Student: What surface does the binder cover on this target, a cupin domain protein from Actinomycetes?

Tutor: It covers a patch made mostly of β-strands, with a few neighboring loops. The minibinder lays one of its strands along an exposed target strand and rests two helices on the adjoining face. All structures and outcomes here are computed, not measured.

Student: The target sequence is: MTTWVLSGDDGRNGLTVARIRVVRPASRRPEDQRVHPGRDWFTVLSGTIELLLGEREVLVHEGEAASFSTMTPHAFGARGGPAEVIAVFDPDGERNHVDA

The starting binder, our first parent sequence, is: SEEEKELENLLSAIFRNAKDGVNIRGPEPKPGAKVSLKDIYKFQVKILEFVLEVAEEVKDPKLLTKKEKEYLKRMLEGAKKSVEKQ

Structure prediction before any mutation:
């Protein structure tokens, strides 16, 4: 997964806007799903994203967007090849979550 | 509680960029929920306005093309129409 931050180093009001290239499927391990305060949004520029919300799987196709509470356990990955997305995420006060 | 988990799940929405507005694919809020369908569309409007402010400042077409910016603008217009329908 490769991330390009579009919103600048300090973000805008604590929000980050990024372009993300996703190449691997989502982890199916429940312990790999994340929980944190806030809300995420993304839109799919190309390809297909599999969004895991606990035990639910939601496919988000090119031309679609998704919004969800990050208090729901979540993970995402690409299905059927690389996907490109624009995402907005709330840093929630945690620093440096780009290493994942 | 199970009601709190249902409300959290209702905050999850999939939007499709449609000619006449934004379509939601997913569970709709139950009557009496803290978050209405209109609130979900208003959130979509706010986040797309923010994204477009950022996108318009991106100069490198390899990072964000003109077509991708136009796609975001169309999503915003669709979201605004969806708010008006509620």
């Amino acid at each position: 997964m490769t991330t390009w931050v579009l919103s600048g180093d300090d973000g805008r009001n604590g929000l980050t806007v990024a372009r993300i290239r996703v190449v691997r499927p989502a982890s199916r391990r429940p312990e790999d799903q994340r929980v944190h305060p806030g809300r995420d949004w993304f839109t799919v520029l190309s390809g297909t994203i599999e969004l895991l919300l606990g035990e639910r799987e939601v496919l988000v196709h090119e031309g679609e967007a998704a919004s969800f509470s990050t208090m729901t356990p979540h993970a995402f990955g690409a299905r059927g090849g690389p996907a490109e997305v624009i995402a907005v995420f709330d840093p929630d006060g945690e620093r440096n979550h780009v290493d994942a | 509680s199970e009601e709190e988990k249902e409300l959290e799940n209702l905050l999850s929405a999939i939007f499709r960029n449609a000619k006449d507005g934004v379509n939601i694919r997913g569970p709709e809020p139950k009557p009496g929920a803290k978050v209405s369908l209109k609130d979900i569309y208003k959130f979509q409007v706010k986040i797309l306005e923010f994204v477009l402010e950022v996108a318009e400042e991106v100069k490198d077409p390899k990072l964000l093309t003109k077509k991708e910016k136009e796609y975001l603008k169309r999503m915003l217009e669709g979201a605004k129409k969806s708010v008006e329908k509620q």

How does the candidate with binder swaps I47→L/M75→Q fare?

Tutor: It ranks worse. In helix 2, L47 packs against target W41 and V88 just as isoleucine does. In helix 3, Q75 trades methionine's packing on target T43 and A65 for hydrogen bonds to T43 and the G63 backbone. Those may not repay the lost nonpolar contact, though either swap could be responsible.

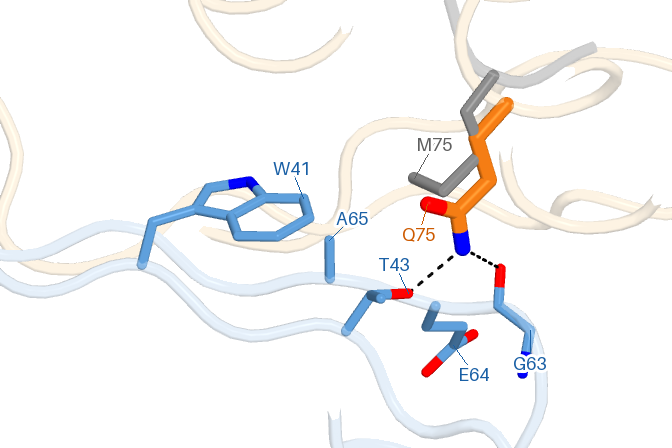
M75→Q near target T43, G63 and A65, with the old side chain gray, the new one orange and target residues blue. In every panel, a dashed line is a polar contact in that particular model; the text counts only contacts that most of the models share.

Student: What about R25→P/E53→V?

Tutor: The pair is predicted to diminish binding. R25, in strand 2, forms a salt bridge with target E64 and a hydrogen bond to the target's L59 backbone; proline can do neither. Binder E53 has little contact to lose. The pose shifts, and binder A13 loses its backbone pairing with target S67.

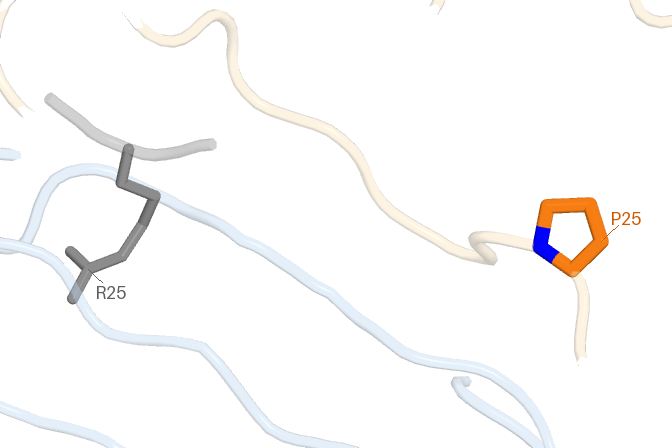
R25→P, with the old binder overlaid on the new pose and no target residue near enough to draw.

Student: And A13→V/N17→M/E28→I?

Tutor: This candidate ranks better and becomes the parent sequence. The contacts don't explain why: binder positions 13 and 17 keep their backbone hydrogen bonds to target S67 and G63, and loop position 28 has no steady contact either way. Valine suits β-strands and might stabilize strand 1, but no swap can be credited alone.

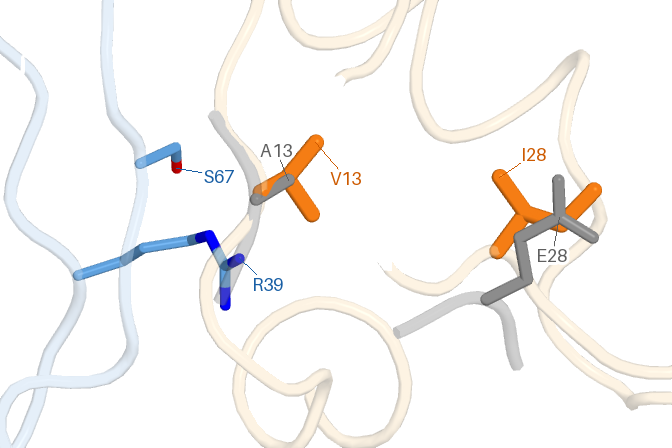
A13→V and E28→I, with target R39 and S67.

Student: What does L48→Y/L64→F/L72→F do?

Tutor: It is predicted to be severely damaging. Y48 still lies against target W41, while the phenylalanines turn glancing contacts into packing: F64 on target L6 and I86, F72 on target T43, L45 and I86. However, binder V51 comes off W41, and binder Y71 loses its hydrogen bond to T43. Three larger side chains may crowd the helices out of position.

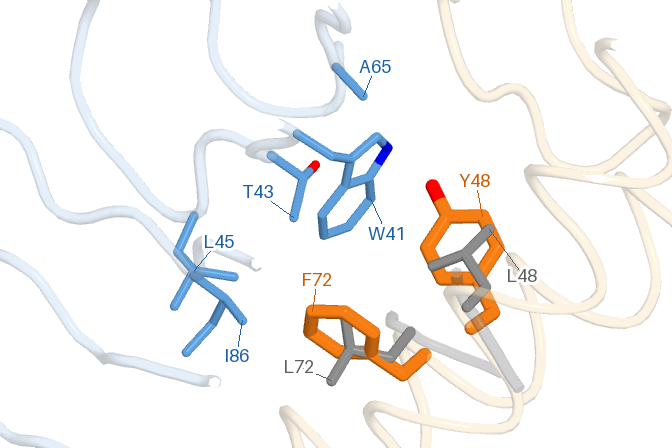
L72→F and L48→Y, with target W41, T43, L45 and I86.

Student: How about L10→W/V54→Y?

Tutor: The model makes it far less likely to bind and finds no reliable pose. In the parent sequence, loop residue L10 only grazes target R39 and S69, whereas V54 in helix 2 nestles among target L6, S7, R12 and V17. Tyrosine may be too big there, but the tryptophan could also be at fault.

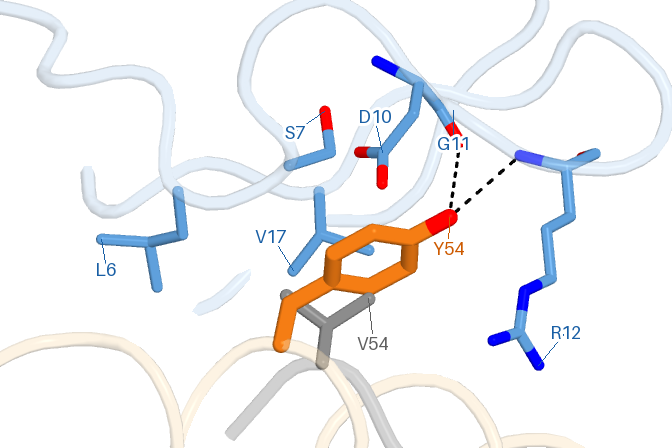
V54→Y, with target L6, S7, R12 and V17.

Student: What happens with V13→A/Q44→Y/M75→F?

Tutor: The combination is predicted to be neutral, so the parent sequence stays. A13 loses the backbone pairing with target S67. Y44, in helix 2, replaces a hydrogen bond to target W41 with packing on W41 and A65, and F75 covers target E64 and A65 as methionine does. Gains and losses may cancel.

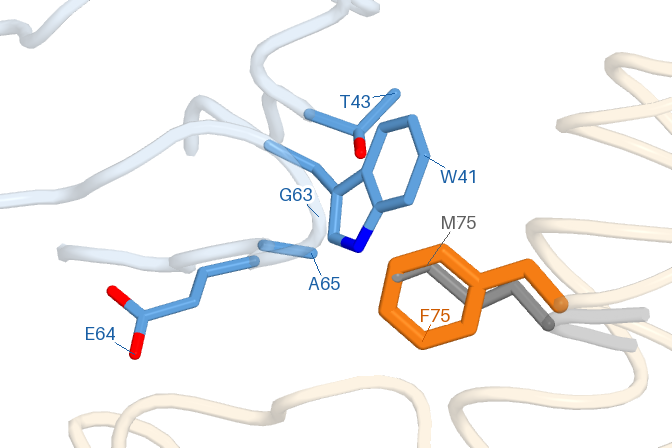
M75→F, with target G63, E64 and A65.

Student: And L48→Y/Y71→R?

Tutor: It ranks far worse. Y71, in helix 3, packs on target T43, L45 and G63 and hydrogen-bonds to T43. Arginine gives that up for a salt bridge with target E62 and a hydrogen bond to the L45 backbone. Y48 keeps its contact with target W41 and adds T43. Both candidates containing Y48 fall sharply, which casts suspicion on it without isolating it.

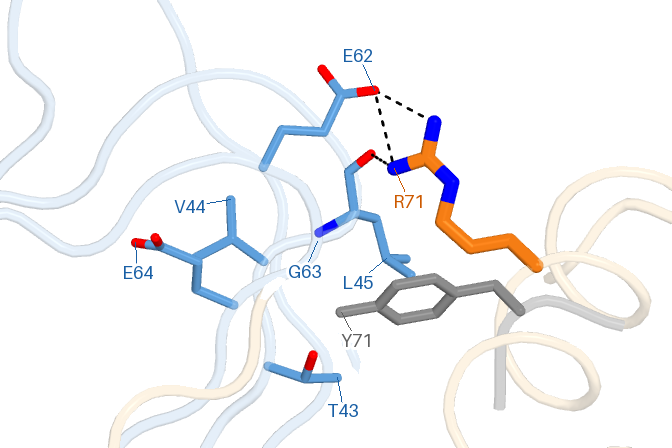
Y71→R, with target T43, L45, E62 and G63.

Student: What of F15→V/Y71→Q?

Tutor: These swaps are predicted to be deleterious. In strand 1, F15 both packs on target A65 and pairs with its backbone, while valine makes no steady contact. Q71 reaches target L45 but leaves T43 and G63. Binder R16 also loses its salt bridge with target E64. The two rings plausibly cover this surface better than smaller side chains can.

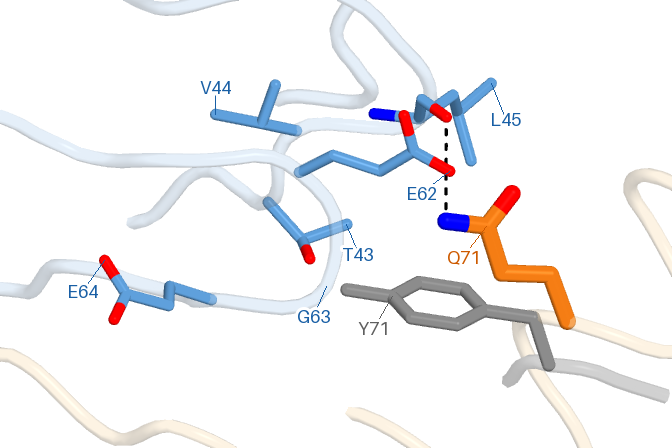
Y71→Q, with target T43, L45 and G63.

Student: How does F43→W/L64→A/E68→L compare?

Tutor: It ranks worse. W43, in helix 2, stays on target R39 and adds S67, while A64 loses leucine's faint contacts. L68, in helix 3, packs on target L45 and I86 but cannot form glutamate's salt bridge with target R19. Leaving that arginine without its partner may outweigh the added packing.

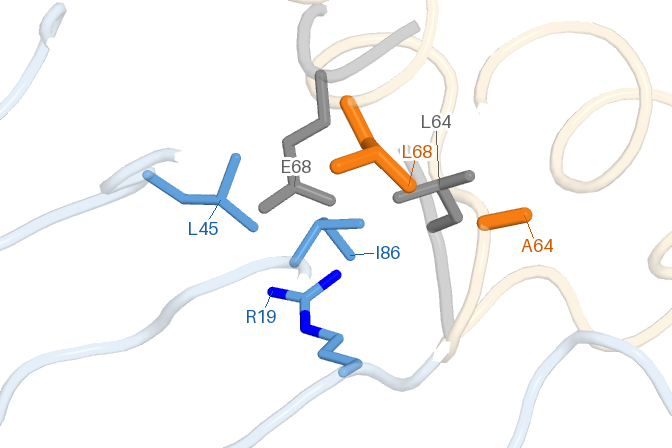
E68→L and L64→A, with target R19, L45 and I86.

Student: And M17→N/R25→M?

Tutor: This candidate is less likely to bind, by the model. N17 loses the backbone pairing with target G63, and M25 makes neither of arginine's links to target E64 and L59. Since the starting design achieves that pairing with asparagine, and proline at 25 also accompanies a drop, the missing arginine is the likelier cause.

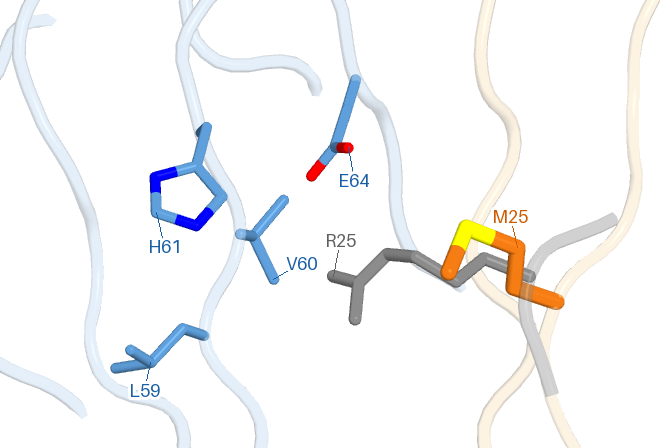
R25→M, with target L59 and E64.

Student: What about I14→D/L48→E/F50→T?

Tutor: The trio is predicted to be damaging. D14, in strand 1, gives up isoleucine's packing on target V58, E64 and A66. T50, in helix 2, keeps target R12 and hydrogen-bonds to N13 but vacates the nonpolar patch of L15, V17 and V88. E48 still touches target W41. The pose moves and strand 1 loses two backbone pairings, perhaps because its hydrophobic supports are gone.

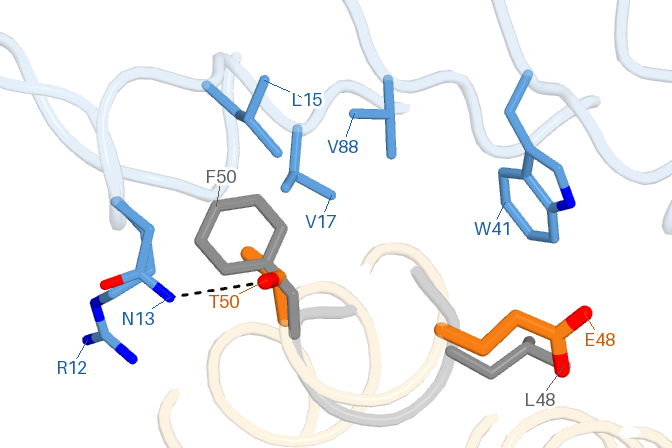
F50→T and L48→E, with target R12, N13, L15, V17, W41 and V88.

Student: How does R16→E/L63→F do?

Tutor: It ranks far worse, with no trustworthy pose. In the parent sequence, R16 in strand 1 forms a salt bridge with target E64, which glutamate would probably repel. Loop residue L63 packs on target W4 and L6, its backbone hydrogen-bonded to target R19, and a ring might not fit there. Either could disrupt the complex.

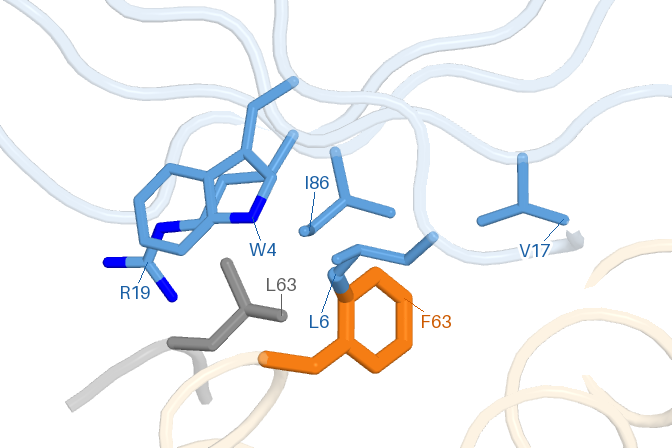
L63→F, with target W4, L6 and R19.

Student: And S12→L/M75→F?

Tutor: This pair is predicted to boost binding and is carried into the parent sequence. S12 only brushes the target, whereas leucine packs on the nonpolar target residues L53 and V58. F75 adds target G63 to its contacts with E64 and A65. Binder L11 now pairs with the target's S69 backbone, extending the sheet, and the backbone of binder L10 hydrogen-bonds to target R39. F75 also appears in a neutral candidate, so L12 may matter more, though neither is tested alone.

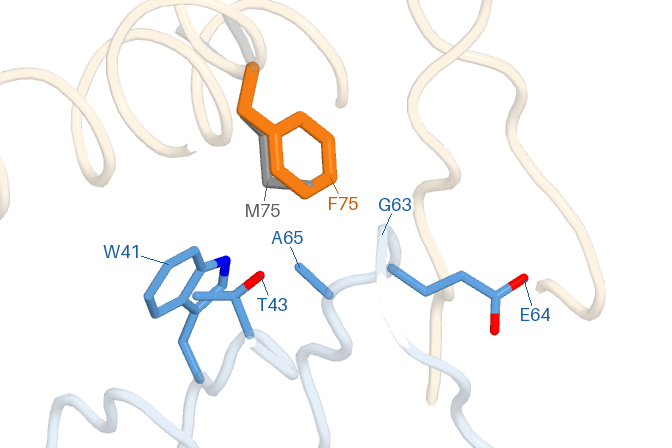
M75→F, with target G63, E64 and A65.

Student: What does Y71→F/F75→Y give?

Tutor: It ranks worse. In effect, a hydroxyl moves from one ring to the other. F71 keeps its packing on target L45 and G63 but loses hydrogen bonds to T43 and the V44 and G63 backbones. Y75 gains bonds to the target's G63 and A65 backbones. The hydroxyl seems more useful at 71.

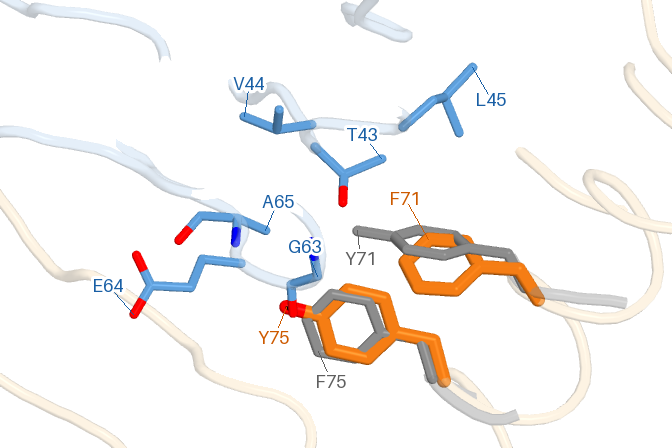
Y71→F and F75→Y, with target T43, V44, L45, G63 and A65.

Student: How about Q44→H/F50→Y?

Tutor: Together they are predicted to be tolerated, with no clear gain, so neither is kept. H44 preserves the hydrogen bond to target W41 and adds packing. Y50 leaves target V88 but still covers R12, L15 and V17, and it hydrogen-bonds to the R12 and L15 backbones. Either ring appears able to serve this patch.

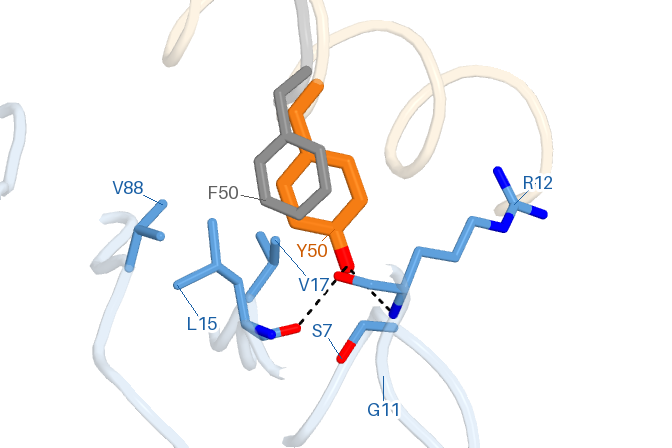
F50→Y, with target R12, L15, V17 and V88.

Student: And I14→R/L63→V/L64→F?

Tutor: The model rates it less likely to bind. R14 keeps target V58 and reaches E64 and the L59 backbone, but binder R25 loses its own bond to L59, so the arginines may compete. The shorter V63 loses target W4 and hardly reaches L6 or R19. F64 packs on target L6 and I86, apparently without making up the loss.

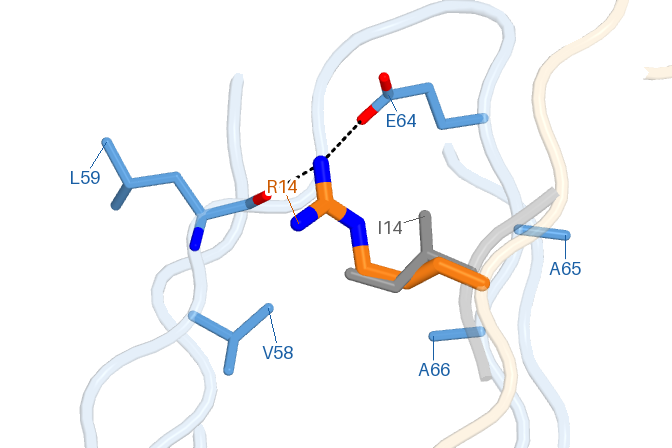
I14→R, with target V58, L59, E64 and A66.

Student: What happens with L11→V/L12→F/E57→R?

Tutor: It ranks about the same, and the parent sequence stands. V11 maintains the backbone pairing with target S69. F12 keeps target L53 and V58 and adds R56 and F68, while R57, in helix 2, loses glutamate's salt bridge with target R12. That bridge may be dispensable, or the extra packing may offset it.

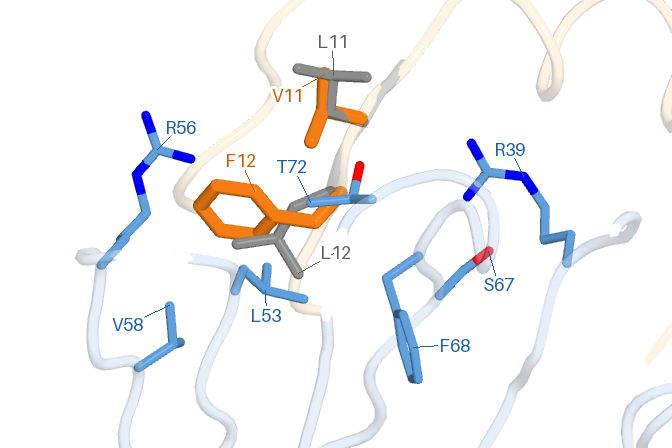
L12→F and L11→V, with target L53, R56, V58 and F68.

Student: Which design is best overall?

Tutor: The one carrying S12→L/A13→V/N17→M/E28→I/M75→F. It ranks far better than the start, and its predicted interface is confident.

Its sequence is: SEEEKELENLLLVIFRMAKDGVNIRGPIPKPGAKVSLKDIYKFQVKILEFVLEVAEEVKDPKLLTKKEKEYLKRFLEGAKKSVEKQ

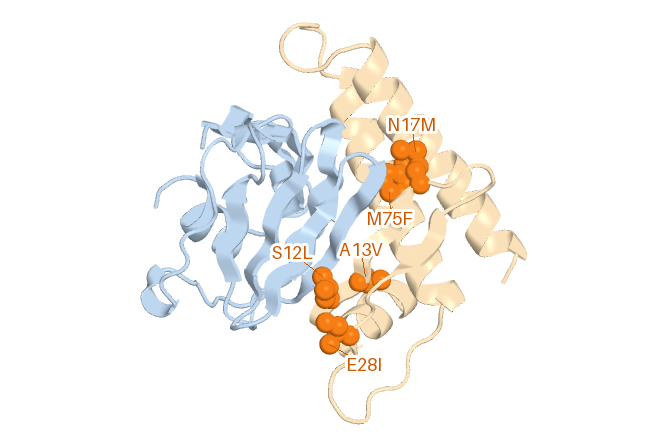
The final complex, with the target pale blue, the binder pale orange and side chains that differ from the start as orange spheres.

Student: So what does this target want from a binder?

Tutor: The predictions favor a strand whose positions 11, 13, 15 and 17 pair with the backbone of target S69, S67, A65 and G63. It does best with leucine or phenylalanine at 12 and isoleucine at 14, over target L53 and V58, and phenylalanine at 15, over A65. They also favor complementary charges: binder R16 and R25 beside target E64, and binder E68 beside target R19.

Across the face, they favor aliphatic side chains at binder 47, 48 and 51 around target W41, an aromatic ring at 50 over target L15 and V17, and compact V54 and L63 near target L6. In helix 3, they favor tyrosine at 71, bonding to target T43, and phenylalanine at 75. Binder position 44 appears flexible.

Because the swaps come in groups, the warnings are inferences. The predictions argue against added bulk at binder 48, 54 and 63, against charge at 14, and against giving up the partners of target E64 and R19 or the hydroxyl of binder Y71.